# A nanobody against a helix-turn-helix domain

The binder covered a largely nonpolar surface on a helix-turn-helix domain-containing protein from Pseudomonadota, formed by three helices and adjoining loops. All structures and binding effects described here were computed, and none was observed in the laboratory.

Target: MARGHAQRGNDADLLALADTVRAARTDANLTQADLALVSGVGRDTIIALENGRPGVSLGSALRVLKGLGLTLAPVPRR

Starting nanobody: QVQLVETGGGLVQPGGSLRLSCTASGFTLSTNTNTWYRQAPGKQRELVAVIGPNDDLINYTDSVRGRFTISRDNTKNMVYLQMNSLKPEDTAVYYCNVIGNSSWGQGTQVTVSS

Predicted structure:
């Protein structure tokens, strides 16, 4: 288990995505291990994503969102 | 109204097989991530198997991998769990659901006993 994946990131957009993933997962009554099964990614990837880490691949993030019934869409910055 | 109905449980000997069925009314199963969970007495409900939208992302918890097979029949709006090589530790009430739905069916009892 990689300890760096549990370290909080500092990018506001990644942290907002992390909070969305965590909320959706907990609303579905899933553990992080459950979400790893649902999305077909490693548990360390879930931990990193839910901590806003910058090293999570876009492909992995999209698989996690798909498993939760979510998607990504770019929006304009204000 | 959303309803989930699980059927196909029963009493079997170790090594036996059962096929569980899940039907849903009020939504389409094929566009959702469908799940099977189980809950043994005194334990937390645990995820057992998943099948993603359009039969994408099939996965299992380690304790059932190679023995259980999840599948979906989209024309009947049904999901199945084929359970082979059953063990006493598989004894539980089995529930189906979809990710994001907080309502549960009554489940179907599976008992594996010699």

Residues are numbered sequentially along each chain, without an antibody numbering scheme. Initially, the binder's framework residue L47 rested on target D34 and L37. In CDR2, D56 formed a salt bridge with target K66, and N59 hydrogen-bonded to the backbone of target L37. Each mutant was built on the running best, at first the starting nanobody.

## The patch around target K66 and G67

The first swap, T33F, replaced a CDR1 threonine that hydrogen-bonded to the backbone of target G67. With it, binding was predicted to be comparable. The ring lay against target V38, K66 and G67, while binder P53 lost target K66 and binder I99 lost target L68. Gains and losses apparently cancelled, and the starting design stayed.

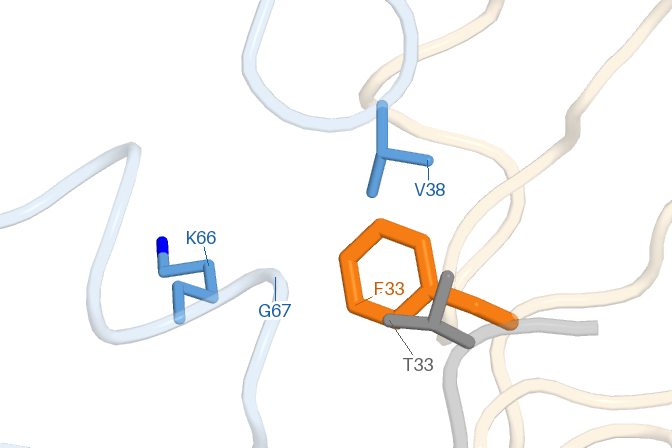
T33F beside target V38, K66 and G67, with the old side chain gray, the new one orange and target residues blue. These views use one predicted model apiece and draw its polar contacts as dashes; only those that persist from model to model count as bonds in the text.

T33I/V50I changed the same threonine and a CDR2 valine that touched target V38. After these swaps, the binder was expected to hold on far more loosely. No reliable bound arrangement emerged, and neither swap could be blamed individually.

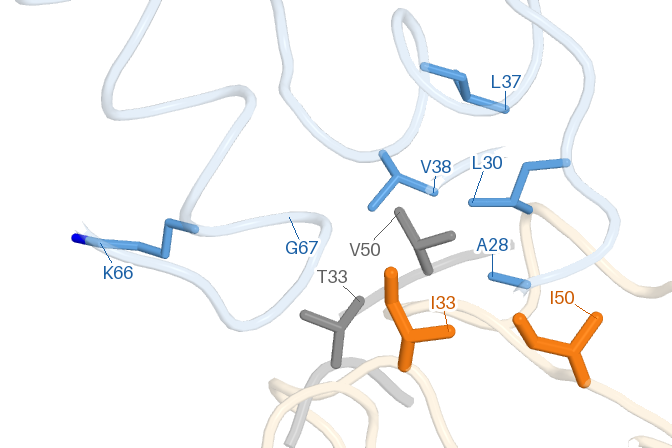
T33I/V50I near target L37, V38, K66 and G67.

T33F/S102L paired the phenylalanine with a swap of a CDR3 serine that lacked any lasting target contact. Next to the running best, this mutant bound better in the prediction, and it took over. F33 made the same trade as before, and L102 settled against target A28. Since T33F alone had been neutral, the gain probably came from the leucine covering this small nonpolar side chain.

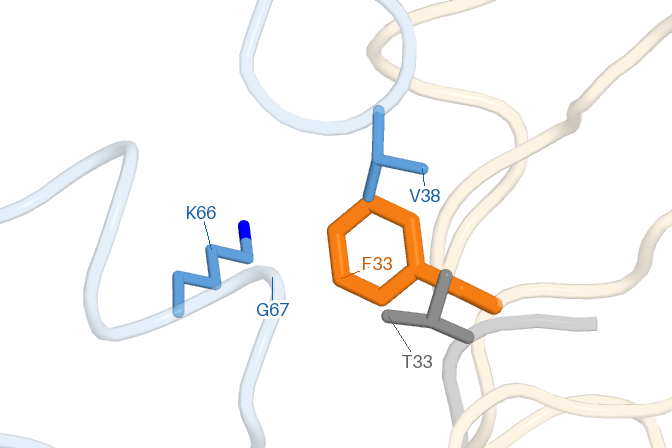
T33F beside target V38, K66 and G67.

F33I removed the ring spanning target V38, K66 and G67. It made the nanobody a poorer predicted binder and was dropped. I33 reached only G67, although binder V50 picked up target L37. Isoleucine seemingly offered neither the ring's breadth nor threonine's hydrogen bond.

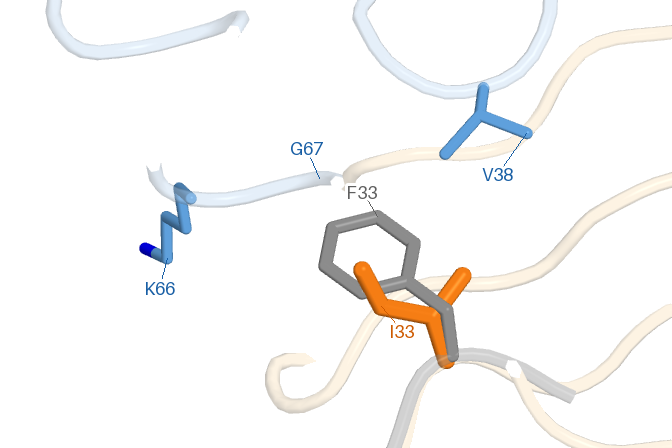
F33I beside target V38, K66 and G67.

## CDR3 beside target A28 and L30

I99L rearranged a CDR3 side chain that rested on target L30. Its computed effect on binding was strongly unfavorable, and no trustworthy complex was found. Leucine has isoleucine's volume but branches farther from the backbone, so shape probably mattered here.

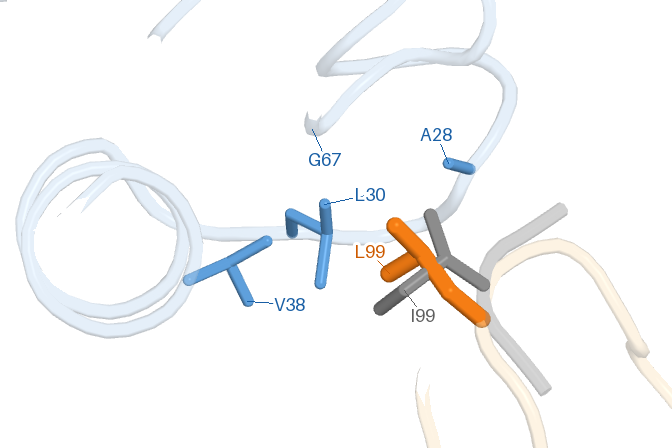
I99L near target A28, L30, V38 and G67.

I99L/L102Y repeated that swap and also replaced the leucine lying on target A28. With both, binding was predicted to be far poorer. The binder again lacked a dependable position. I99L alone had done as much, so the tyrosine's effect remained unknown.

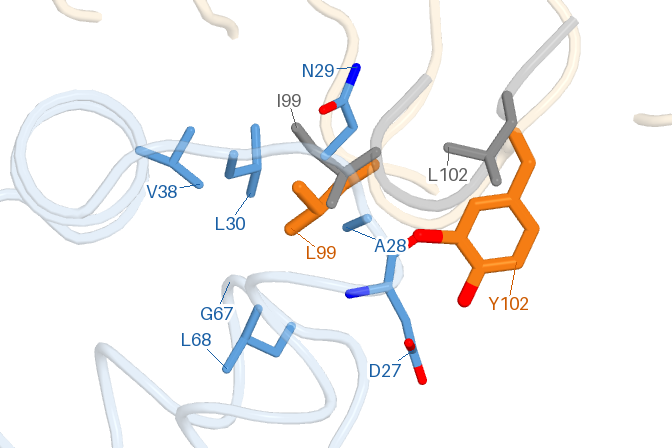
I99L/L102Y near target D27, A28, N29 and L30.

G100L added a side chain where a CDR3 glycine grazed target A28. Afterward, the modelled binder held on more loosely than the running best. L100 only brushed target A28 and L68, and binder L102 lost A28. The added bulk, or the loss of glycine's flexibility, may have shifted the loop.

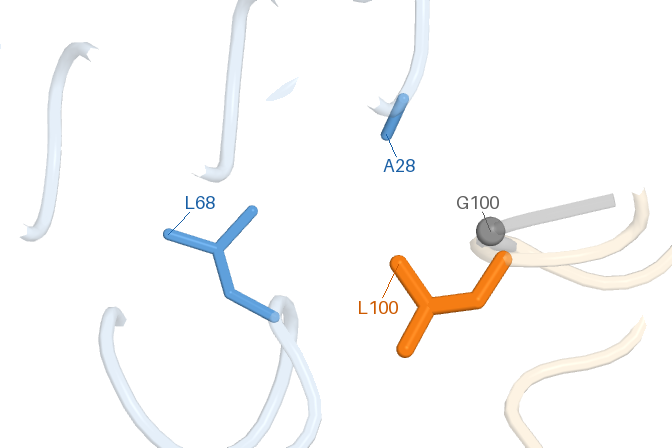
G100L near target A28 and L68.

## The CDR1 and CDR2 loops

F33L/L57F exchanged the ring on target V38, K66 and G67, together with a CDR2 leucine skimming target V38, S39 and G40. This mutant was predicted to bind far worse than the running best. L33 kept V38 and G67 but missed K66, while F57 leaned on V38. The lost lysine contact may have contributed, but neither swap was tested alone.

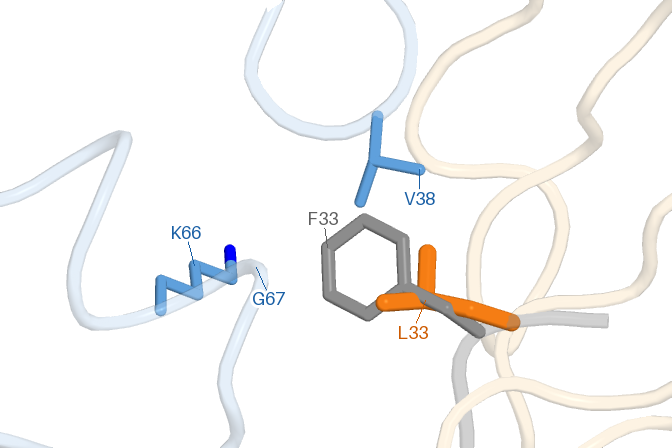
F33L beside target V38, K66 and G67.

N54D placed a negative charge at a CDR2 position with no persistent target contact. It made the nanobody a better predicted binder and joined the running best. D54 made no steady contact either, so contacts did not explain the gain. Longer-range attraction to the target's basic residues was one possibility.

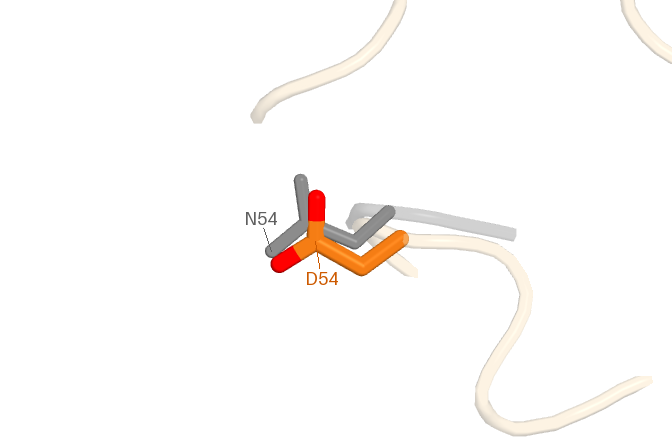
N54D, with no target residue close enough to be drawn.

T28I altered a CDR1 threonine that also stood clear of the target. Its computed effect on binding was negligible, and the running best was unchanged. The isoleucine likewise found no partner, which probably left its nonpolar surface unused.

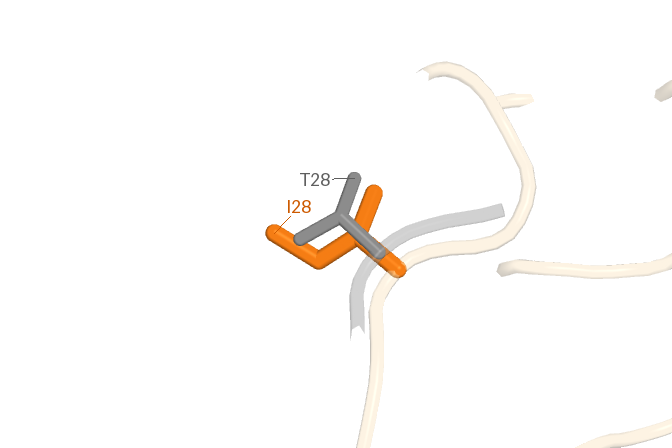
T28I, with no target residue near enough to be shown.

## CDR3 from target D27 to V38

L102W enlarged the binder's leucine on target A28. With this swap, binding was expected to be far poorer. Tryptophan hydrogen-bonded to the backbone of target D27 and lay against D27 and N29, but left A28. The large ring apparently traded a nonpolar fit for a less useful polar one.

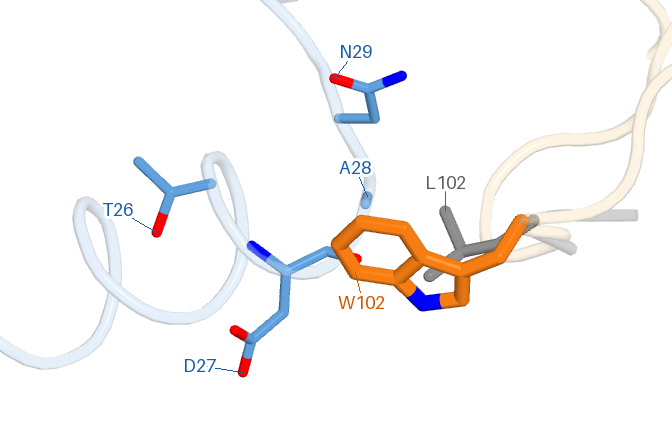
L102W beside target T26, D27, A28 and N29.

I99R introduced a positive charge in place of the isoleucine, which by then touched target L30 and V38. After it, the binder was predicted to hold on far more loosely. No credible bound position was found, plausibly because a long, charged side chain suited these nonpolar neighbors poorly.

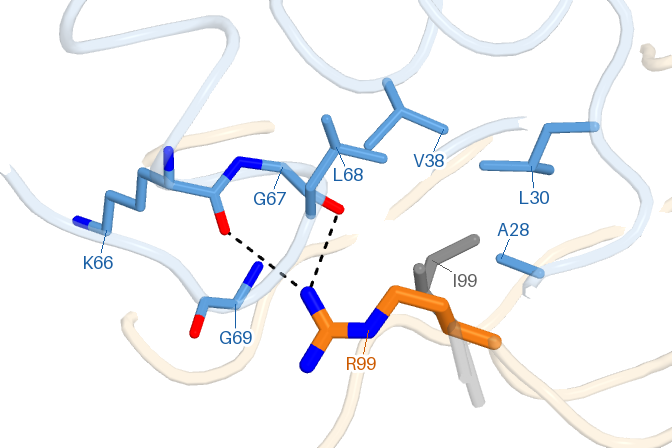
I99R near target L30, V38, K66 and G67.

L102E made the residue on target A28 acidic. Next to the running best, this mutant bound worse in the model. E102 merely grazed target D27, and binder I99 lost target V38. Glutamate probably covered the alanine poorly and may have been repelled by the aspartate.

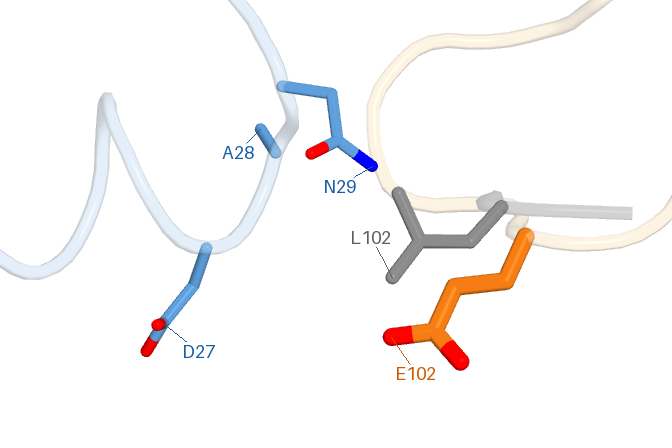
L102E beside target D27, A28 and N29.

I99V trimmed one carbon from the side chain on target L30 and V38. It made the nanobody a better predicted binder and was carried forward. V99 kept V38 but gave up L30, and binder L57 gained target S39. Valine retains isoleucine's branch next to the backbone, and its smaller size may have let the surfaces seat more closely.

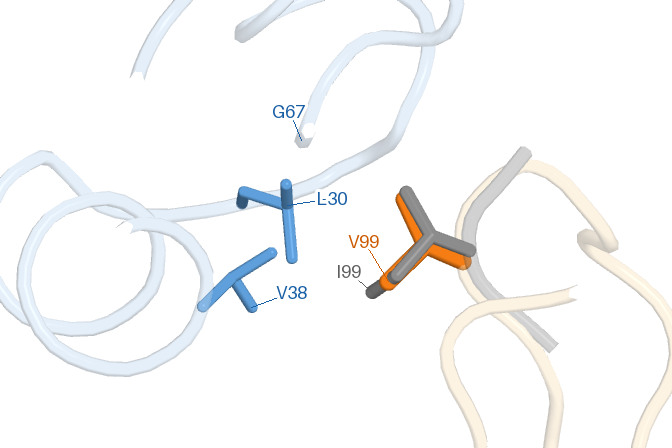
I99V beside target L30, V38 and G67.

## The side chains around target V38

F33D/V50H put polar residues in place of the ring on target V38, K66 and G67 and the valine on V38. The computed effect on binding was strongly unfavorable. D33 hardly reached G67, while H50 still touched V38. Binder Y37 and N59 gained hydrogen bonds to target D34 and the V38 backbone, respectively, and binder L57 gained K66. However, binder L57 and V99 lost V38, and L102 lost A28. The new bonds apparently could not replace nonpolar packing, though the swaps' separate effects were unknown.

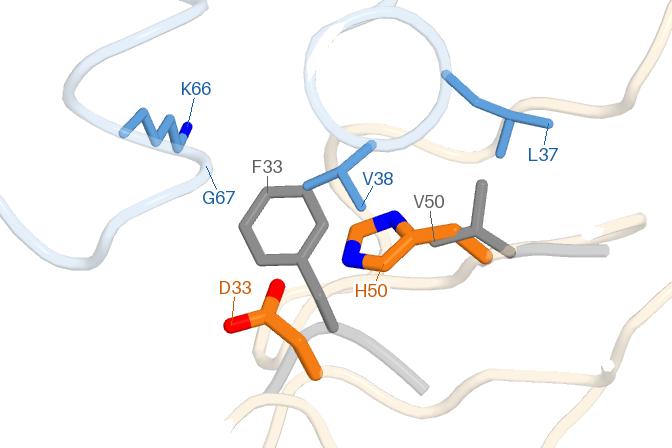
F33D/V50H near target L37, V38, K66 and G67.

V99L lengthened the binder's valine on target V38. With it, binding was predicted to be far poorer. L99 touched both L30 and V38, but binder F33 lost target K66 and binder L57 lost target S39. Leucine's shape seemed to unseat other parts of the interface.

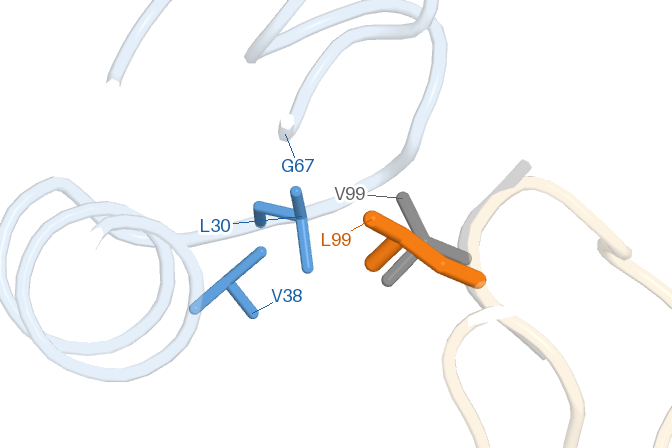
V99L beside target L30, V38 and G67.

F33I again removed the ring on target V38, K66 and G67, now with D54 and V99 present. Afterward, the binder was expected to hold on more loosely than the running best. I33 kept V38 and G67, and binder V50 gained target L37, but position 33 again missed K66, suggesting insufficient reach.

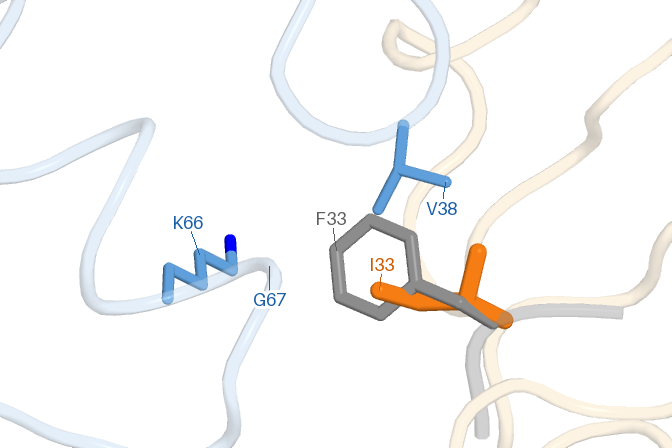
F33I alongside target V38, K66 and G67.

## The whole interface

The overall best design carried T33F/N54D/I99V/S102L. It was predicted to bind far better than the starting nanobody, although its modelled interface was only moderately certain.

Final nanobody: QVQLVETGGGLVQPGGSLRLSCTASGFTLSTNFNTWYRQAPGKQRELVAVIGPDDDLINYTDSVRGRFTISRDNTKNMVYLQMNSLKPEDTAVYYCNVVGNLSWGQGTQVTVSS

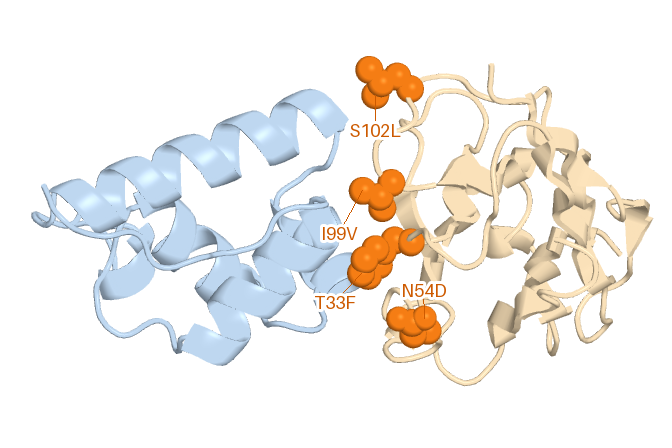
The final complex, with the target pale blue, the binder pale orange and the side chains that differ from the start as orange spheres.

The predictions favored nonpolar side chains around target V38, supplied by binder F33, V50, L57 and V99. Position 33 did better with an aromatic ring reaching K66 and G67 than with isoleucine, although threonine matched the ring in the starting design. Position 99 called for a compact side chain branched next to the backbone, preferably valine, and position 102 for a medium-sized nonpolar one, leucine, over target A28. Aspartate was favored at 54 without a steady contact. Binder L47 on target D34 and L37, the D56 salt bridge to K66 and the N59 hydrogen bond to L37 remained in place, but were never varied.

The predictions argued against leucine or arginine at 99, leucine in place of G100, and tryptophan or glutamate at 102. Extra hydrogen bonds did not compensate in the mutants that gave up nonpolar packing on target A28 or V38.